Researcher: The surface this binder covers is a stretch of helices and a connecting loop, plus the nearby N-terminus, on a DUF302 domain-containing protein from a Bacteroidia bacterium.

The target sequence is: MFIENNSRFDFDTTVEKIRELVANGGWSLLHVHDIKGIIGNKGYDVLPVTVMEVCKAPLSAKILGSDDDRAISVMMPCRISVYQKGNGDVVIGRMDAASMATGMEGAGAEVMLEAFRQMEEILAPVLV

The starting design, an 83-residue minibinder, is: SEEEKEFRRRLFDLNLRYLRAKRNGASLEELREVYREMLELFDEIRRVSERRGDSEATQYIKTLRRMAKNALEKIEKRIEKAQ

This is the structural model for those sequences.
Amino acid sequence: MFIENNSRFDFDTTVEKIRELVANGGWSLLHVHDIKGIIGNKGYDVLPVTVMEVCKAPLSAKILGSDDDRAISVMMPCRISVYQKGNGDVVIGRMDAASMATGMEGAGAEVMLEAFRQMEEILAPVLV
Amino acid sequence: SEEEKEFRRRLFDLNLRYLRAKRNGASLEELREVYREMLELFDEIRRVSERRGDSEATQYIKTLRRMAKNALEKIEKRIEKAQ
């Protein structure tokens, strides 16, 4: 379902480096959600977790161009999760595209796989 | 693990191969072969997870295998009708 790897860096550095890598890879960073801060404002306490929404518009347009593939929008934009565990490990999480594509038939699934391939290349320098 | 990375790479490549072949008008027999290879990969992964006693991974792989088998059966029915 998900791919998780430890980061080579602490929590804040990991988020900063991913921001840079996303931009350098030609992707847009649409939003950064500080989940700890968001739910902390509502009175709940969790360890650090930030979700980054990333997009490459040409790939998104190819997926959404046919009614047959528009259901893929449930998984769009691509999301990269960075969270810190109780033992101090910083983890980078994202969807396992190969597993999700199993049984898919449409051209949009092919584009989805390419998007995730690019995302894995973007993340590679920060992964242990 | 390195094994997990390799399994994900092989599954990624098989799915991409299937989708590209389908877009390019490959025969039903060719598409069937890709899914047969996918089932073999899932059987390989399942045996590894069973040896490790990893029941959560084993159950996940069985679910993926079931989905792939259902897709293969649809292809086989189409081949049977074309005969």

How do they meet?

Modeller: All structures and binding effects here are computed, and none is measured. Binder helix 1 lies across the target's A98, A101, A109 and L113 and meets its acidic E105 and E110. Helix 2 reaches the target loop at T102 and G103, while helix 3 touches target M1 and S99. Each mutant is compared with the reference, the best design so far.

Researcher: Does N15F+L19Y in the binder weaken binding?

Modeller: Yes, it is predicted to, severely. Binder N15 hydrogen-bonds to the backbone of target A98, and L19 rests against target E105, A109 and E110. The rings may be too bulky, and phenylalanine cannot make that bond, but the mutant has no reliable placement to inspect.

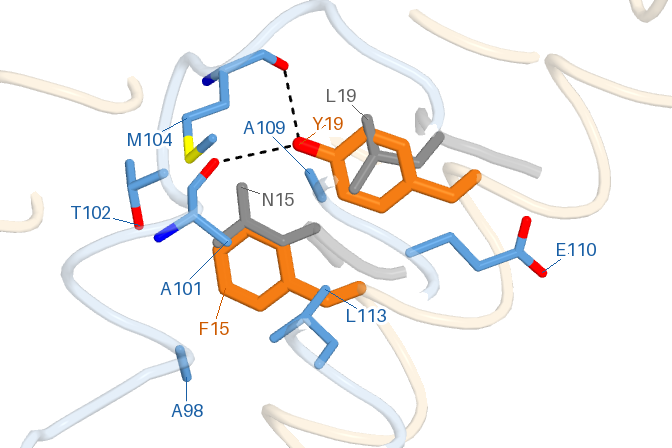
N15F+L19Y near target A98, A101, A109 and E110, with old side chains gray, new ones orange and target residues blue. Here and below, any dashes link polar atoms that lie close in one sampled model; the description keeps to bonds found in a majority of the models.

Researcher: Does L16M+A71M compromise binding relative to the reference?

Modeller: No, it's a predicted improvement, and both mutations carry forward. Binder M16 keeps leucine's contacts with target E110 and L113. On helix 3, M71 reaches target G103 and E105, where alanine had no lasting contact. Binder L11 and Y60 also settle against target S99. Methionine's reach may help cover the loop, though neither mutation can be credited alone.

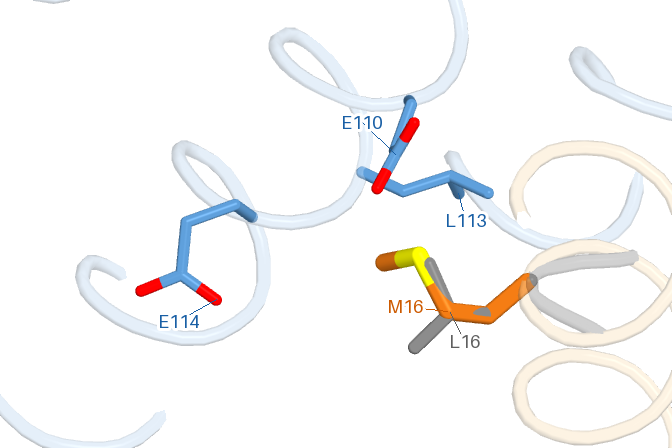
L16M beside target E110, L113 and E114.

Researcher: Would you expect E4A+T63Q to loosen the binder's hold?

Modeller: No, the modelled hold tightens, making this the reference. Neither position, on helices 1 and 3 respectively, touches the target consistently before or after. Binder N15 gains a hydrogen bond to target T102, but the contacts don't explain how these mutations help.

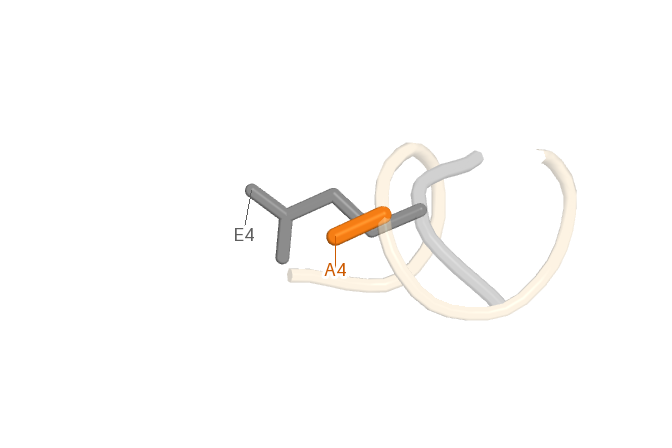
E4A, with no target residue close enough to draw.

Researcher: Does binding get worse or better with Y18F+R20M?

Modeller: Better, by prediction, and both join the reference. Binder F18 still lies against target E105 but lacks tyrosine's hydrogen bond, and M20 only grazes target E110, where arginine made a salt bridge. Meanwhile binder K74 forms a salt bridge with E105, and M67 meets target T102. Those helix 3 gains may outweigh the losses.

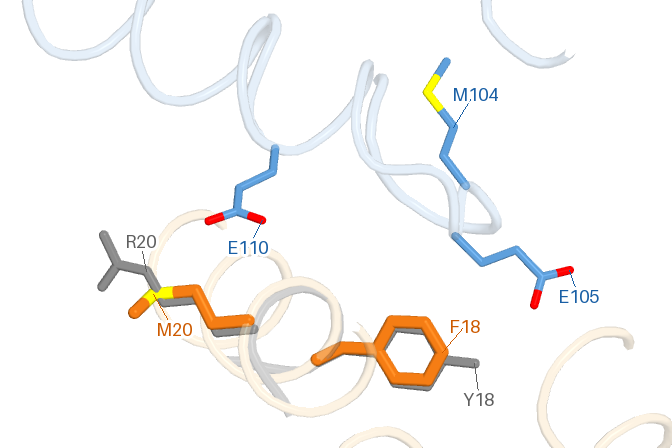
Y18F+R20M beside target M104, E105 and E110.

Researcher: I only have budget for mutants that improve binding. Does L19Q+R23V qualify?

Modeller: It doesn't; predicted binding falls sharply. Binder Q19 hydrogen-bonds to the backbone of target M104 but gives up leucine's contact with E105, and V23 loses arginine's salt bridge to target E110. Binder F18, K22 and M67 also lose packing against the loop. The new bond apparently cannot compensate.

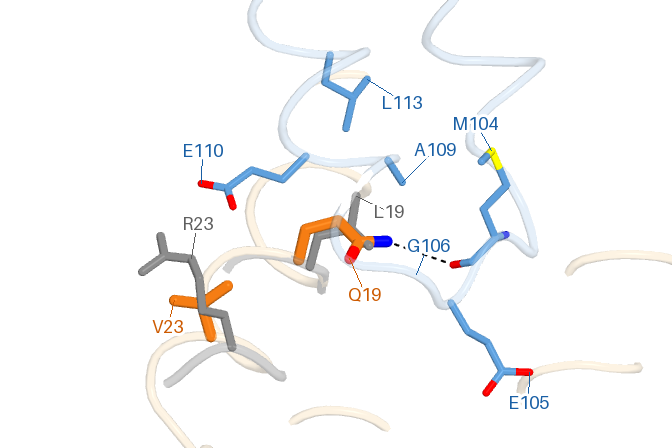
L19Q+R23V among target M104, E105, A109 and E110.

Researcher: Is F12Y+M20R likely to hurt the interaction?

Modeller: Yes, it is expected to hurt. In the reference, binder F12 nestles among target A98, L113, F116 and R117, whereas tyrosine keeps only L113 and R117. R20 restores the salt bridge to target E110 without rescuing the mutant. A hydroxyl may suit that largely nonpolar site poorly.

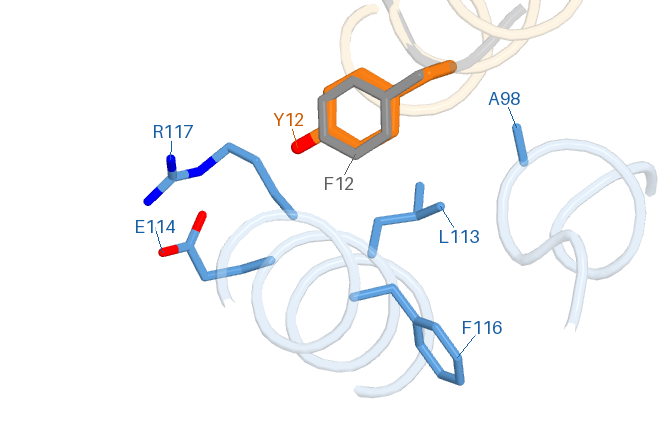
F12Y among target A98, L113, F116 and R117.

Researcher: Does F12L+F18Y weaken binding?

Modeller: Yes, the computed loss is large. Binder L12 keeps target A98, L113 and F116 but no longer reaches R117. Y18 regains its hydrogen bond to target E105, while binder K74 loses its salt bridge there. Leucine may underfill the site, though the exchange at E105 could matter too.

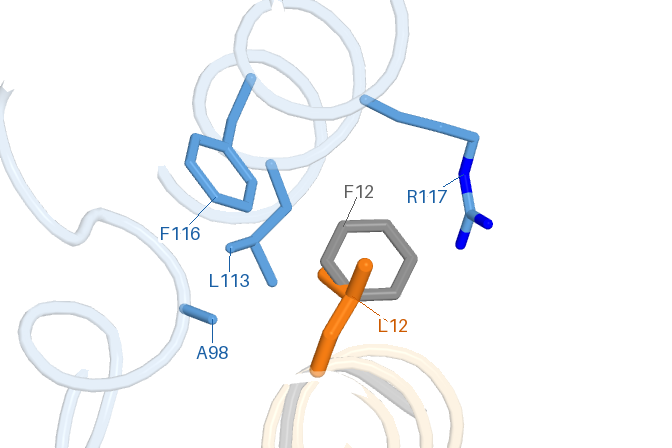
F12L among target A98, L113, F116 and R117.

Researcher: Does R23Y+L64E compromise binding relative to the reference?

Modeller: Yes, it greatly compromises predicted binding. Tyrosine removes the charge that pairs with target E110, and glutamate puts a charge where binder L64 leans on target S99. Either could be costly, but the mutant's position is too uncertain to give new contacts.

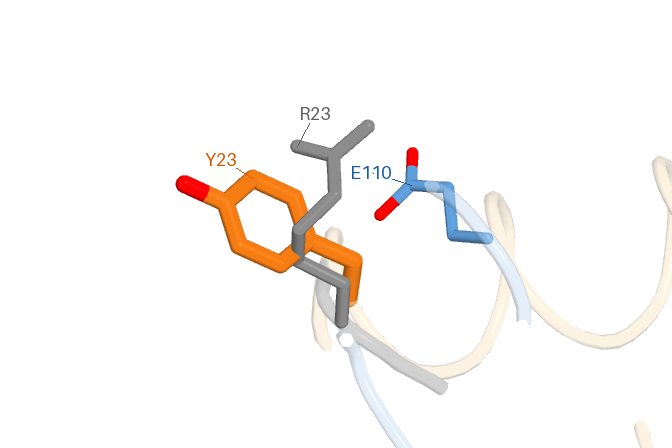
R23Y beside target E110.

Researcher: Would you expect M16L+L19K to loosen the hold?

Modeller: Yes, the modelled hold loosens drastically, with no dependable bound arrangement. Leucine at binder position 16 already fitted against target E110 and L113 in the starting design, so suspicion falls more on K19. Despite the nearby glutamates, the spot beside target A109 may need a nonpolar side chain.

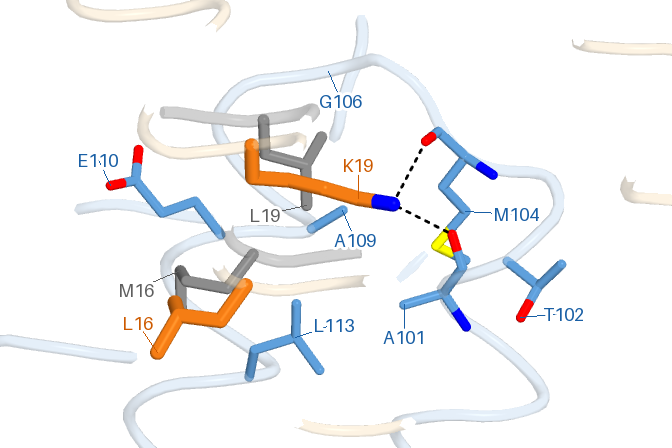
M16L+L19K near target M104, A109, E110 and L113.

Researcher: Is binding worse or better with M20Q+R23E?

Modeller: Worse, the prediction says. Binder Q20 hydrogen-bonds to target E110, which methionine hardly reached, but E23 replaces a salt bridge with a like charge near that same glutamate. Binder M67 also loses target T102. Repulsion is a plausible cause.

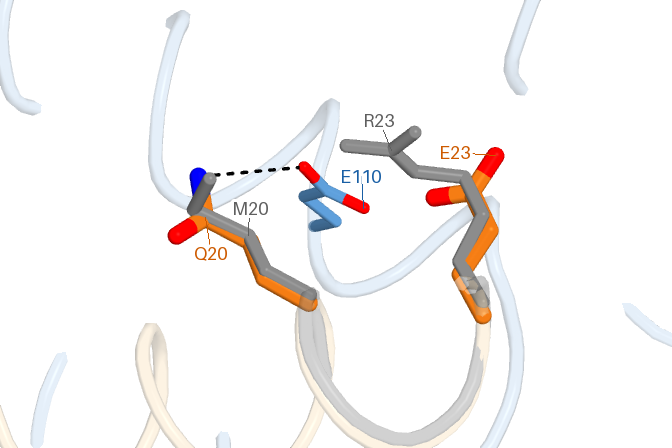
M20Q+R23E beside target E110.

Researcher: Does F7S+N15K earn a place in my budget?

Modeller: It doesn't; computed binding drops steeply, and no trustworthy complex emerges. Binder F7 has no stable target contact, whereas N15 touches target A101 and hydrogen-bonds to T102 and the A98 backbone. A long, charged lysine probably cannot replace that compact amide, although F7S could contribute indirectly.

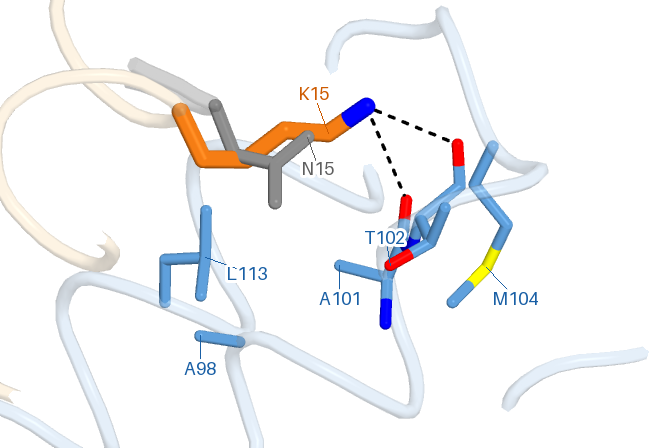
N15K near target A98, A101 and T102.

Researcher: Is Y35Q+F42L likely to hurt the interaction?

Modeller: Yes, the prediction is that it hurts. On binder helix 2, Q35 loses tyrosine's hydrogen bond to the backbone of target G103, and L42 only brushes target T102, where phenylalanine sat snugly. Binder L64 picks up T102, but the smaller side chains seem too short to hold the loop.

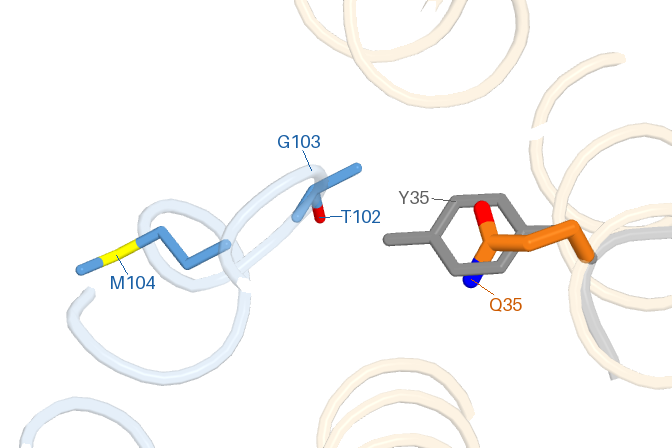
Y35Q near target T102, G103 and M104.

Researcher: Does F7D+L19H weaken binding?

Modeller: Yes, predicted binding weakens. Binder position 7 still has no lasting target contact. H19 keeps leucine's partners and hydrogen-bonds to the backbone of target M104, and binder K22 and Y60 gain hydrogen bonds too. However, binder L11, F12 and F18 lose target S99, F116 and E105 respectively. The added polar contacts may not repay the lost packing.

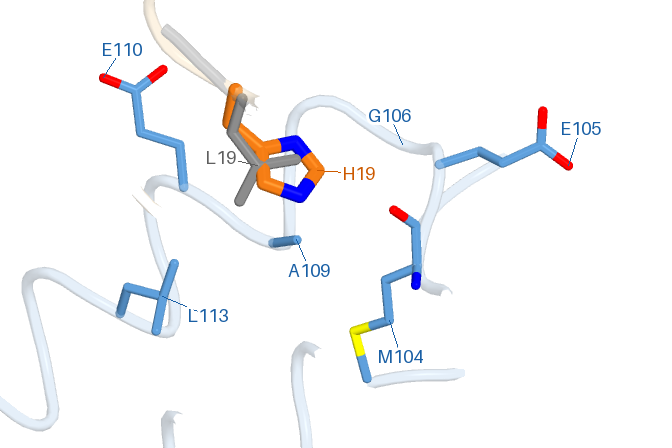
L19H among target M104, E105, A109 and E110.

Researcher: Does M16H+M71Y compromise binding relative to the reference?

Modeller: Yes, heavily, as modelled. Binder H16 scarcely reaches methionine's partners, target E110 and L113. Y71 keeps target G103 and E105 and adds a hydrogen bond to E105, but binder F12, Y60 and M67 each lose some packing. Rigid rings may adapt less well than methionines here.

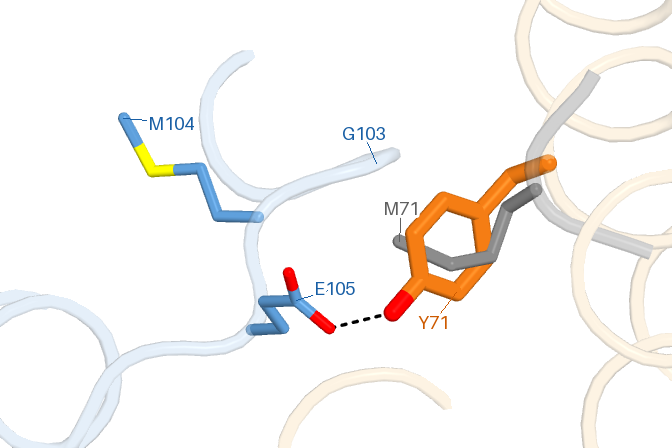
M71Y beside target G103, M104 and E105.

Researcher: Would you expect Y35L+L64F to loosen the hold?

Modeller: Yes, it is expected to loosen greatly. Binder F64 extends from target S99 to M100 and T102, but L35 loses the backbone bond to target G103. Although binder Y60 gains a bond to target D96, N15 loses its bond to T102, and F12 loses A98 and F116. The larger ring may nudge helix 1 out of place.

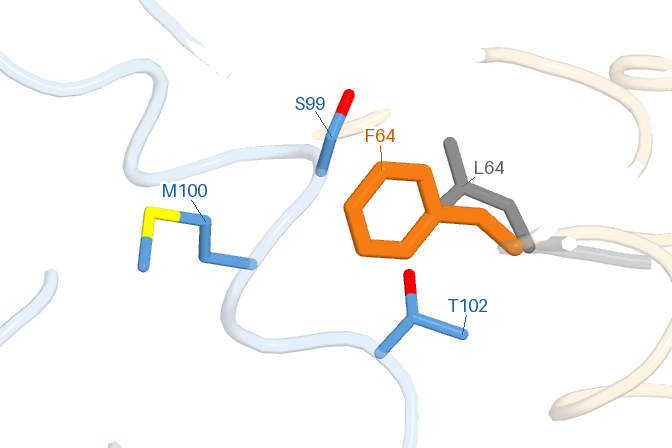
L64F beside target S99, M100 and T102.

Researcher: Does binding get worse or better with F12K+R78N?

Modeller: Far worse, by prediction, and the binder sits differently. Its K12 touches target E110 and L113, abandoning phenylalanine's contacts with A98, F116 and R117. Position 78, on helix 3, makes no persistent contact either way, so a charge at the nonpolar site is the likelier cause.

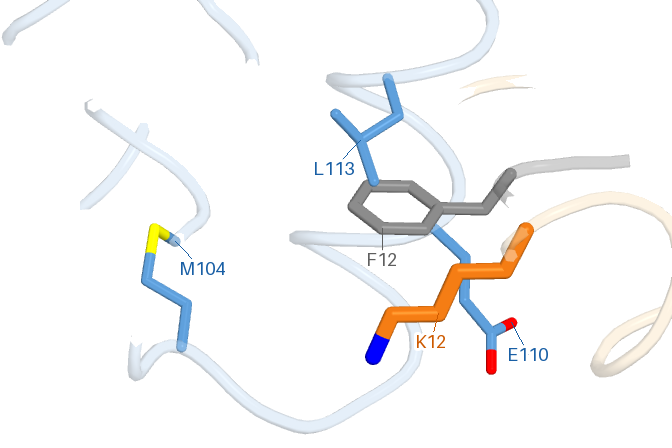
F12K near target M104, E110 and L113, with the old binder laid onto the new pose.

Researcher: With my budget limited to improvements, does L11Y+I75V qualify?

Modeller: It doesn't; modelled binding goes far down. Binder L11 rests on target A98 and S99, whereas Y11 meets F116 and hydrogen-bonds to D96. The binder shifts: its R8 trades target I3 for E120, and its F12 loses A98 and F116, though N15 gains some packing. Position 75 has no regular target contact in either form. Tyrosine may be displacing F12.

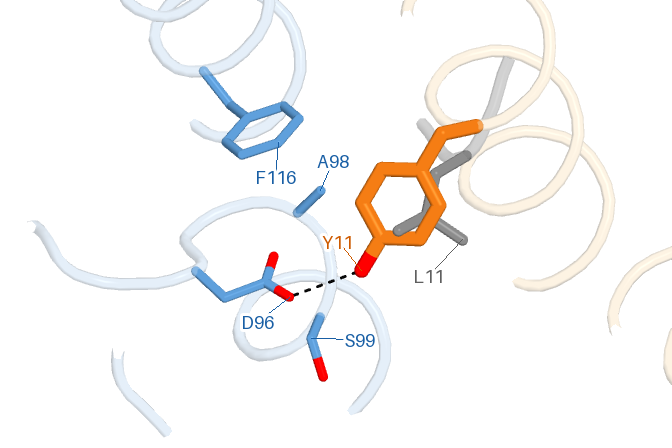
L11Y near target D96, A98, S99 and F116, with the old binder laid onto the new pose.

Researcher: Which design is best overall?

Modeller: The one carrying E4A+L16M+Y18F+R20M+T63Q+A71M. It is predicted to bind far better than the start, with a confidently modelled interface.

Its sequence is: SEEAKEFRRRLFDLNMRFLMAKRNGASLEELREVYREMLELFDEIRRVSERRGDSEATQYIKQLRRMAKNMLEKIEKRIEKAQ

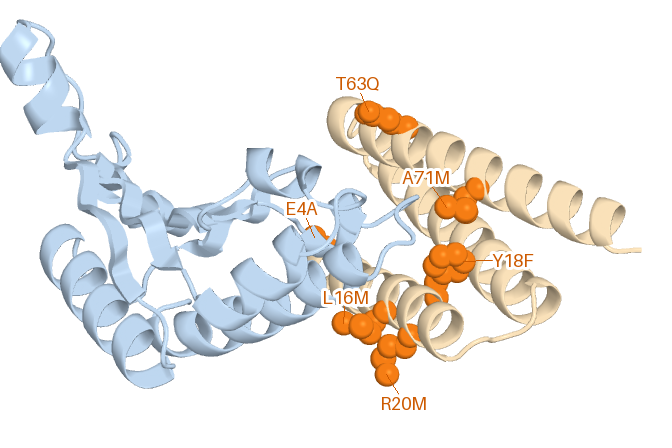
The final complex, with the target pale blue, the binder pale orange and side chains that differ from the start as orange spheres.

Researcher: What does this target want from a binder?

Modeller: The mutations come in pairs, so individual preferences are inferences. On binder helix 1, the predictions favor leucine at 11 against target A98 and S99, phenylalanine at 12 beside L113 and F116, a compact hydrogen-bonding asparagine at 15, methionine at 16 over L113, and leucine at 19 against A109.

Around the target loop, they favor binder Y35 bonding to the G103 backbone, F42 and M67 against T102, L64 beside S99, and flexible M71 over G103 and E105. Binder R23 supplies a positive partner for target E110, as K22 and K74 do for E105, while positions 18 and 20 can be nonpolar.

They disfavor charges at binder positions 12, 15, 19 and 64, bulky rings at 11, 15, 19 and 64, shorter side chains at 35 and 42, and loss of the positive charge at 23. They also tend to disfavor a new hydrogen bond that comes at the expense of existing packing.